Side-chain edits to a minibinder against an AMP-binding enzyme C-terminal domain

The binder covers a surface made of short strands, the loop between them and a neighboring helix on its target, an AMP-binding enzyme C-terminal domain-containing protein from rosids. The strands are rich in proline and valine, the loop is acidic, and the helix carries both charged and nonpolar side chains.

Target sequence: MQVPPAELEHLLHTNPEIDDVAVVPYPDEEAGQIPMAFVVRKPGSNITAAQVMEFVAEQVSPYKKIRRVSFINSIPKSPSGKILRRELVAYALSNGSSKL

Starting sequence of the 94-residue minibinder: QRLGAGEEVRFRVVVRADGRPDVFTVIVRGDRVVITYARYPPGEEVEPSGARLRLLSAARARRARRHLREFVYWIFDADELPEAYRQVDAAFAQ

Backbone model:
């Protein structure tokens, strides 16, 4: 998969229901890996995983579609503000479930 | 040694770009490559399992390396990528 995570993250940041986001690879038996979004909702937002995926799907080519969404309270970041994607991927894979 | 239809090769590549082992389990079956991942505590000793990598044809090894480099590109910071790529490439050079 050749999708830079920043492209999808920048797109998702334009959504008024989303406070913060990180996009990571998630293993998939058919595709090898698929884009997964960790989303922080803005206070009061009721945006669903399906709505997040549809918002992206309407604006990108098919191979860039977000195919898994998890909602979390905050995106882990380094002191310099860099997203800790490895921590998110490790977390997603260690739990096996879609809950954080 | 060649893989028959339906045969699977699994091996581990270990990257230490920030003092913690990042362990990639690479699973090759036919034309498919799936990569899964675990991150271990600082100082943890994790042995790479490169011997099974030698079971891949050159073409399949190149494909597996490309897939792993794409996964690494996604999850490592830009300042870590040169060292992470060096370690991945070294694992496939053996």
């Amino acid at each position: 998969m050749q999708v830079p995570p920043a492209e999808l993250e920048h797109l998702l940041h334009t959504n008024p229901e989303i406070d913060d986001v990180a996009v990571v690879p998630y293993p998939d038996e058919e595709a090898g890996q698929i884009p997964m979004a960790f989303v922080v909702r803005k206070p009061g937002s009721n945006i669903t995983a399906a709505q997040v995926m549809e918002f992206v799907a309407e604006q990108v080519s098919p191979y860039k579609k977000i195919r898994r969404v998890s909602f979390i309270n905050s995106i882990p970041k380094s002191p310099s503000g860099k997203i800790l994607r490895r921590e998110l991927v490790a977390y997603a894979l260690s739990n096996g479930s879609s809950k954080l | 040694q060649r893989l028959g239809a339906g045969e699977e090769v699994r091996f581990r590549v270990v990257v230490r770009a920030d003092g913690r082992p990042d362990v990639f389990t690479v699973i090759v079956r036919g034309d498919r490559v799936v990569i899964t991942y675990a991150r271990y505590p600082p100082g943890e000793e994790v042995e790479p399992s490169g011997a099974r990598l030698r079971l891949l044809s050159a073409a399949r090894a190149r494909r597996a390396r490309r897939h792993l480099r794409e996964f690494v590109y996604w999850i490592f910071d830009a300042d870590e990528l040169p060292e992470a790529y060096r370690q991945v490439d070294a694992a496939f050079a053996q």

All structures and binding effects described here are model predictions and should not be taken as experimental findings. Each design applies one or more binder edits to the best design so far.

The first design carries E80K. In the starting binder, E80 lies in the third helix and forms a salt bridge with target R86. The modeled complex suggests that E80K greatly loosens binding relative to the start, and the variant cannot be placed on the target with confidence. A likely reason is that lysine turns an attraction to the arginine into a repulsion. The edit is dropped.

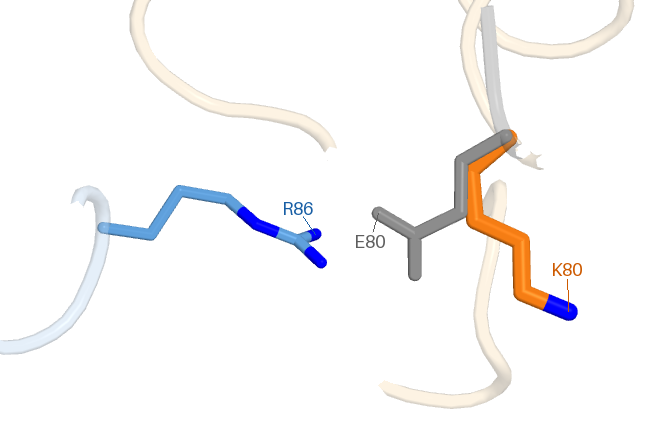
E80K laid onto the earlier design's pose beside target R86, with the old side chain in gray, the new one in orange and the target in blue. In every panel, a dashed line is a polar contact in that particular model; the text follows the consensus of the predictions, so the two can differ.

F76Y changes a residue in the loop after the binder's second helix, where the phenylalanine rests against target R86. Following F76Y, the complex shows improved predicted binding. The tyrosine lies against the same arginine, so the contacts do not explain the gain, although a more polar ring may suit this charged neighborhood. F76Y is carried forward.

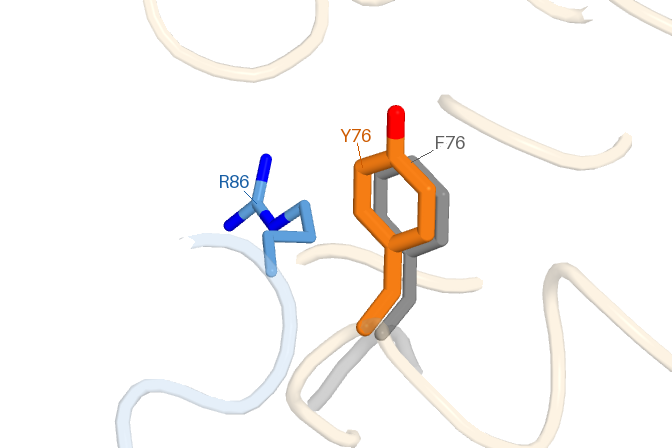
F76Y with target R86.

E80M replaces the glutamate that pairs with target R86 by an uncharged, flexible side chain. There is reason to expect that E80M makes binding neither appreciably stronger nor weaker. Methionine gives up the salt bridge but lies along target R86, which may compensate. This suggests that the loss with lysine owes more to the added positive charge than to the missing negative one. The binder keeps E80.

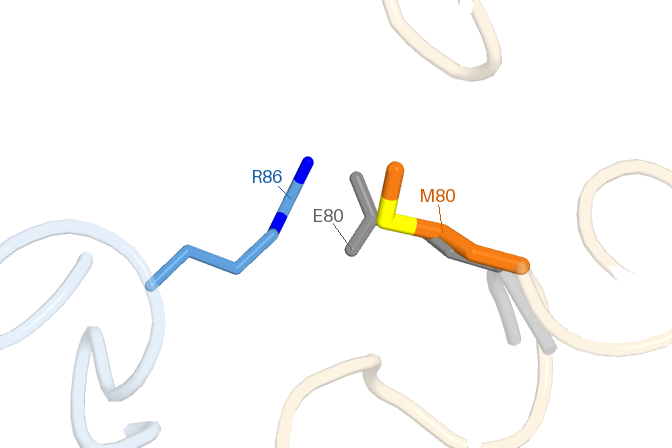
E80M with target R86.

W74V alters the binder's second helix. The tryptophan sits against target P5, V23, V24, P25 and P35 and forms a hydrogen bond with the backbone of target V23. The binder with W74V is predicted to fall far short of the best design so far, and no reliable bound arrangement emerges. Valine is probably too small to cover this nonpolar patch, and its side chain cannot donate a hydrogen bond as the indole does. W74 stays in the binder.

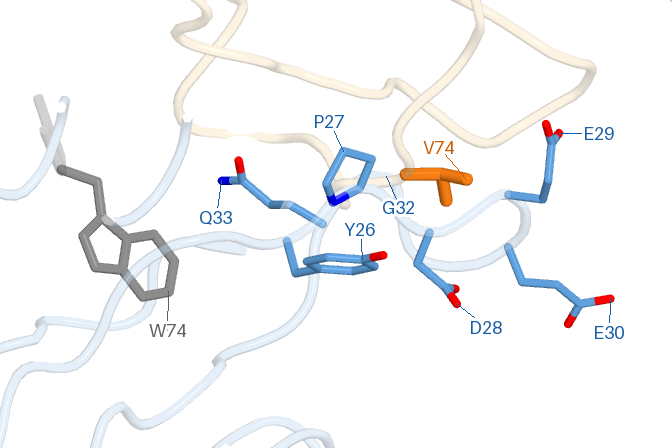
W74V laid onto the earlier design's pose, with target Y26, P27, D28, E29, E30, G32 and Q33.

F71M lies about one turn earlier in the same helix, where the phenylalanine contacts target P25. As a result of F71M, predicted affinity decreases. Methionine still reaches target P25, and the backbone of binder I35 gains a hydrogen bond to target Q33, so the contacts alone do not account for the loss. A flat, rigid ring may fit against proline better than a flexible chain does. The edit is not kept.

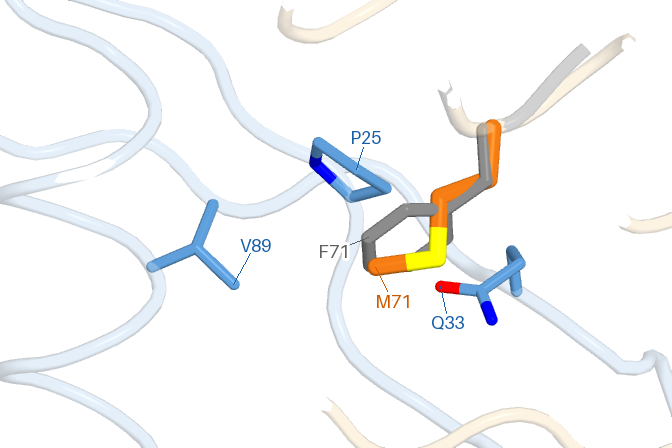
F71M with target P25, Q33 and V89.

V33L+Y37M+R39N changes the binder's third strand. Binder V33 only grazes target G32, while binder Y37 lies against R86, V89 and A90 on the target helix. Binder R39 runs alongside target R86, despite their like charges, and forms a salt bridge with target E87. The modeled complex suggests that these edits greatly loosen binding compared with the best design so far. The variant has no dependable placement on the target. Loss of the aromatic ring or of the salt bridge could be responsible, as could the larger leucine, but their effects cannot be separated. None is retained.

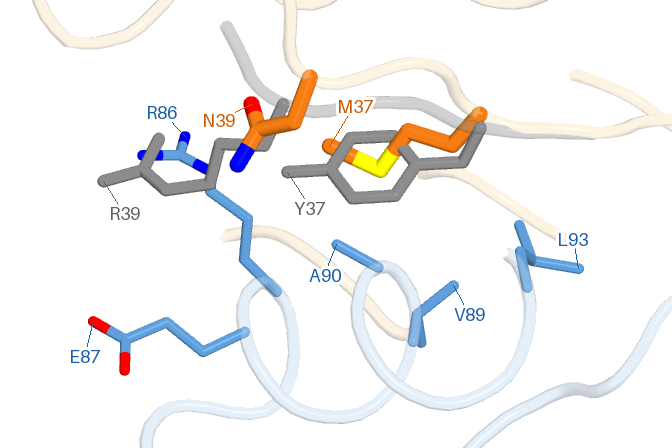
Y37M and R39N with target R86, E87, V89, A90 and L93.

E80R puts arginine in place of the third-helix glutamate that pairs with target R86. Following E80R, the complex shows severely impaired predicted binding, and the position of the binder becomes uncertain. Since both lysine and arginine are costly here while the similarly long methionine is tolerated, repulsion from target R86 is the simplest explanation. The glutamate is kept.

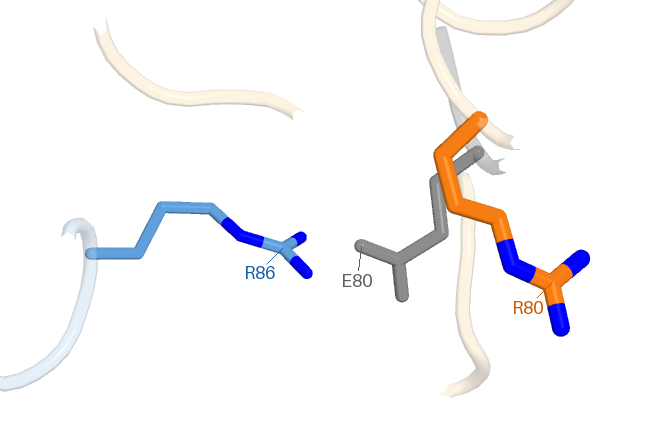
E80R with target R86.

F71Y adds a hydroxyl to the second-helix ring that contacts target P25. There is reason to expect that F71Y makes binding stronger. The tyrosine stays against target P25 and also touches target Q33, while neighboring binder E70 gains a contact with target Q2. Taken with the methionine result, this suggests that the site favors an aromatic ring over the proline, with a polar tip suiting the nearby glutamine. F71Y joins F76Y in the best design so far.

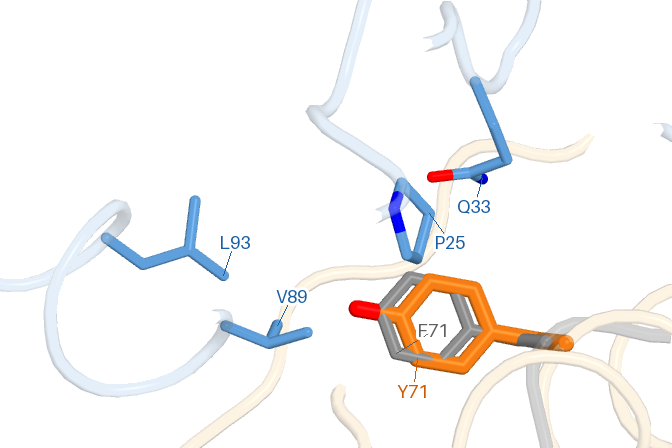
F71Y with target P25, Q33, V89 and L93.

T36W+Y37F+Y73Q combines edits in the third strand and the second helix. Binder T36 contacts target P27, binder Y37 covers target R86, V89 and A90, and binder Y73 only brushes target Q2. The binder with these edits is predicted to outbind the best design so far. Its W36 now spans target P27 and L93, its F37 keeps the contacts of the tyrosine, and its Q73 makes no lasting contact with the target. The wider nonpolar coverage by tryptophan is a plausible contributor, but no edit is tested alone and the gain belongs to the set. All three are carried forward.

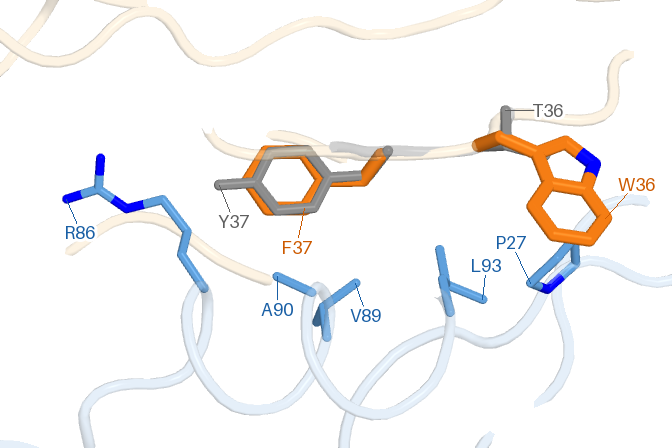
T36W and Y37F with target P27, R86, V89, A90 and L93.

I27T changes a residue of the binder's second strand that has no persistent contact with the target. With I27T, predicted affinity holds at about the same level. The threonine also stays clear of the target, which probably explains why a smaller, more polar side chain matters little here. The edit is not adopted.

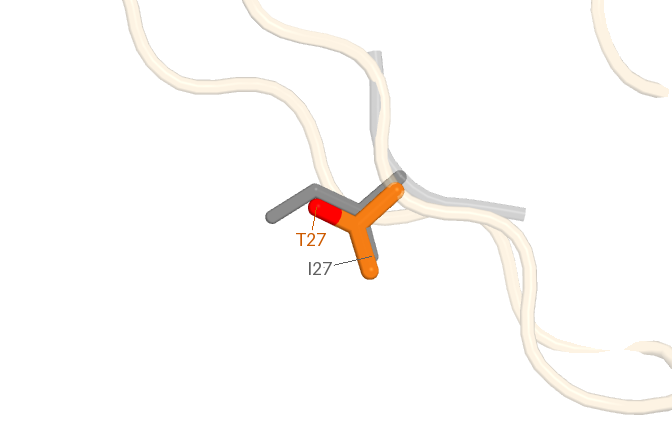
I27T, with no target residue close enough to be drawn.

E8R reverses a charge in a loop near the binder's N terminus, where the glutamate does not steadily engage the target. The modeled complex suggests that E8R leaves binding essentially unchanged. Arginine finds no target partner either. In contrast to binder position 80, this site appears too remote from the interface for its charge to matter. The binder keeps E8.

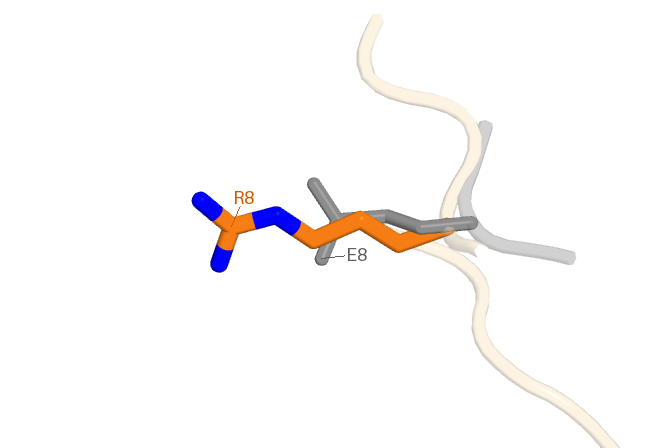
E8R, with no target residue near enough to show.

E7D shortens the adjacent glutamate in the same loop, which likewise lacks a stable target contact. Following E7D, the complex shows about the same predicted binding. Aspartate preserves the charge and remains out of contact, so the interface presumably sees little difference. The edit is set aside.

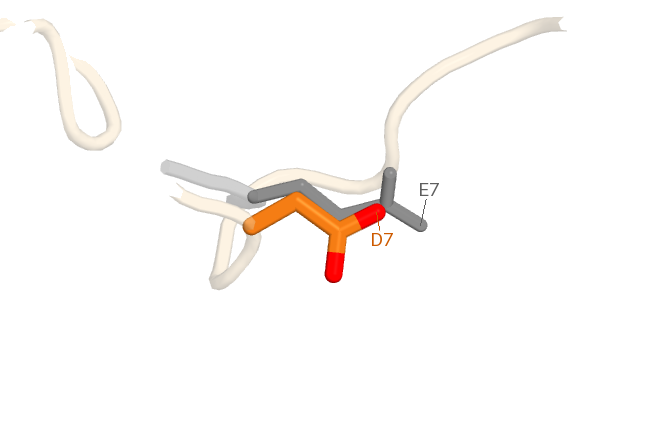
E7D, with no target residue within drawing range.

V34T places a hydroxyl at a third-strand position where valine touches target P27. There is reason to expect that V34T makes binding neither clearly stronger nor weaker. Threonine keeps the proline contact and forms a hydrogen bond with the backbone of target D28, and the backbone of binder I35 gains one with target Q33. These bonds may only repay the cost of taking polar groups out of water. The binder retains V34.

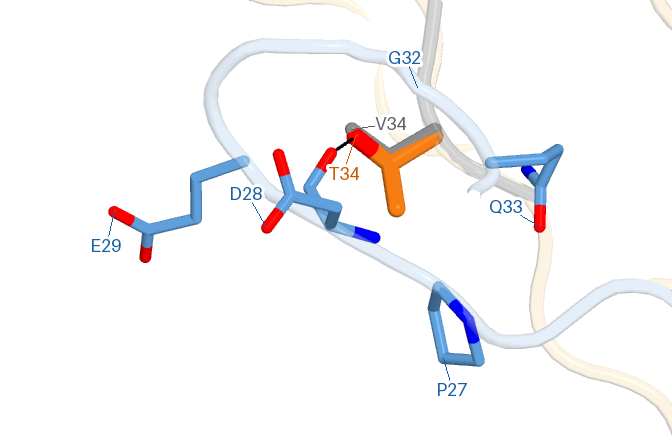
V34T with target P27, D28, E29, G32 and Q33.

W36D exchanges the third-strand tryptophan that lies across target P27 and L93 for aspartate. The binder with W36D is predicted to underperform the best design so far by a wide margin. Aspartate loses target P27 and makes only glancing contact with target L93. A short, charged side chain is probably a poor match for this nonpolar surface, where even the original threonine reaches the proline. The tryptophan is kept.

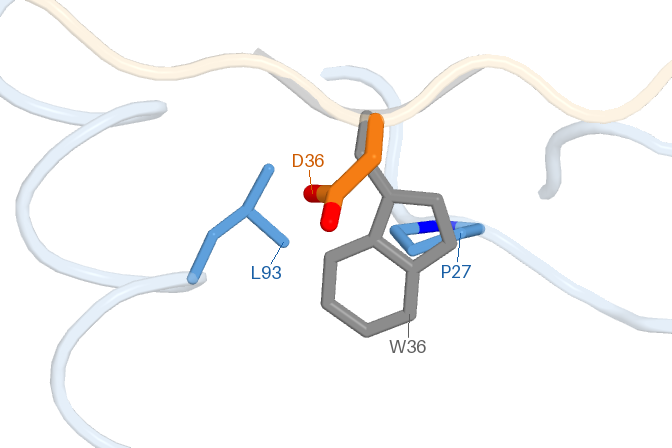
W36D with target P27 and L93.

R32K edits a third-strand arginine that rests against E30 in the target's acidic loop, forming a salt bridge with its side chain and a hydrogen bond with its backbone. After R32K, computed affinity roughly holds. Lysine preserves the close contact and the salt bridge but loses the backbone hydrogen bond, which suggests that this bond adds little. The edit is not carried forward.

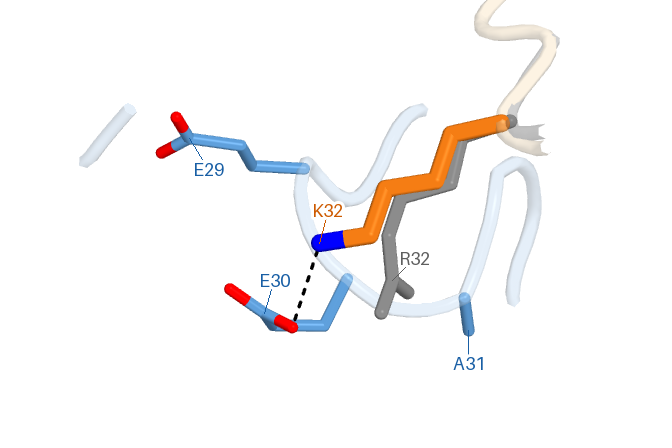
R32K with target E29, E30 and A31.

E8R+R32K+E83D joins two previously tested edits with one in the third helix. Binder R32 pairs with target E30, whereas binder E8 and E83 have no regular target partner. The modeled complex suggests that the combination does not appreciably change binding. Binder K32 maintains the salt bridge with target E30, binder R8 just grazes target E29, and binder D83 stays out of contact. A conserved charge pair and otherwise peripheral changes would account for the outcome. The edits are not kept.

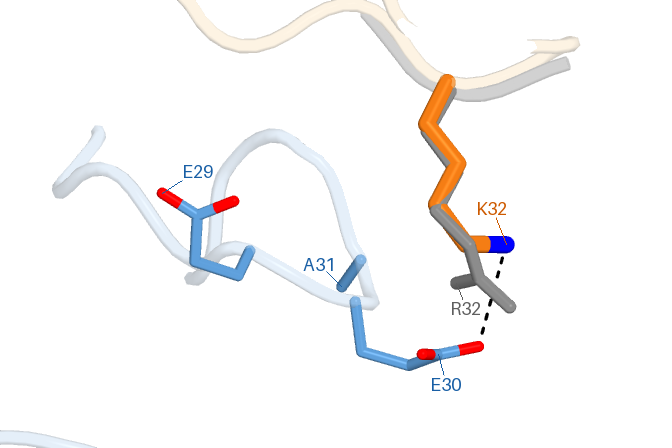
R32K in the combined design, with target E29, E30 and A31.

The best design overall carries T36W+Y37F+F71Y+Y73Q+F76Y. It is predicted to bind far better than the starting binder, and its interface is modeled with confidence.

Final sequence: QRLGAGEEVRFRVVVRADGRPDVFTVIVRGDRVVIWFARYPPGEEVEPSGARLRLLSAARARRARRHLREYVQWIYDADELPEAYRQVDAAFAQ

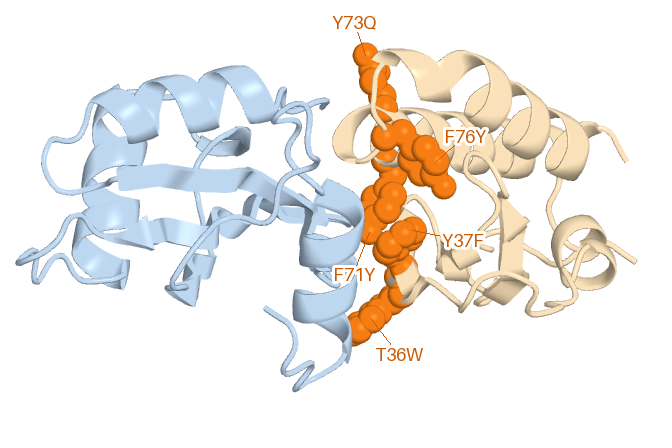
The whole final complex, with the target in pale blue, the binder in pale orange and the side chains that differ from the start as orange spheres.

The predictions favor a binder that covers this target's prolines and nonpolar helix face with aromatic side chains. Binder position 74 favors tryptophan, which covers the patch around target P5, V24, P25 and P35 and bonds to the backbone of target V23. At binder position 71, against target P25 and Q33, tyrosine is preferred to phenylalanine, and phenylalanine to methionine. Tyrosine is also preferred to phenylalanine at binder position 76, beside target R86. On the third strand, binder W36 over target P27 and L93 and binder F37 over target R86, V89 and A90 are favored as part of a set with Y73Q.

Complementary charges surround these rings in the final model. Binder D18, D22 and E80 pair with target R86, binder R20 and R39 with target E87, binder D79 with target K82, and binder R29 and R32 with target E29 and E30, respectively. Of these, only binder positions 80 and 32 are tested singly: the former accepts glutamate or methionine, and the latter arginine or lysine. The predictions argue against a positive charge at binder position 80, a small side chain such as valine at 74, aspartate at 36, methionine at 71 and the combination V33L+Y37M+R39N. They show little to gain from an extra hydrogen bond at binder position 34 or from the edits tested away from the interface.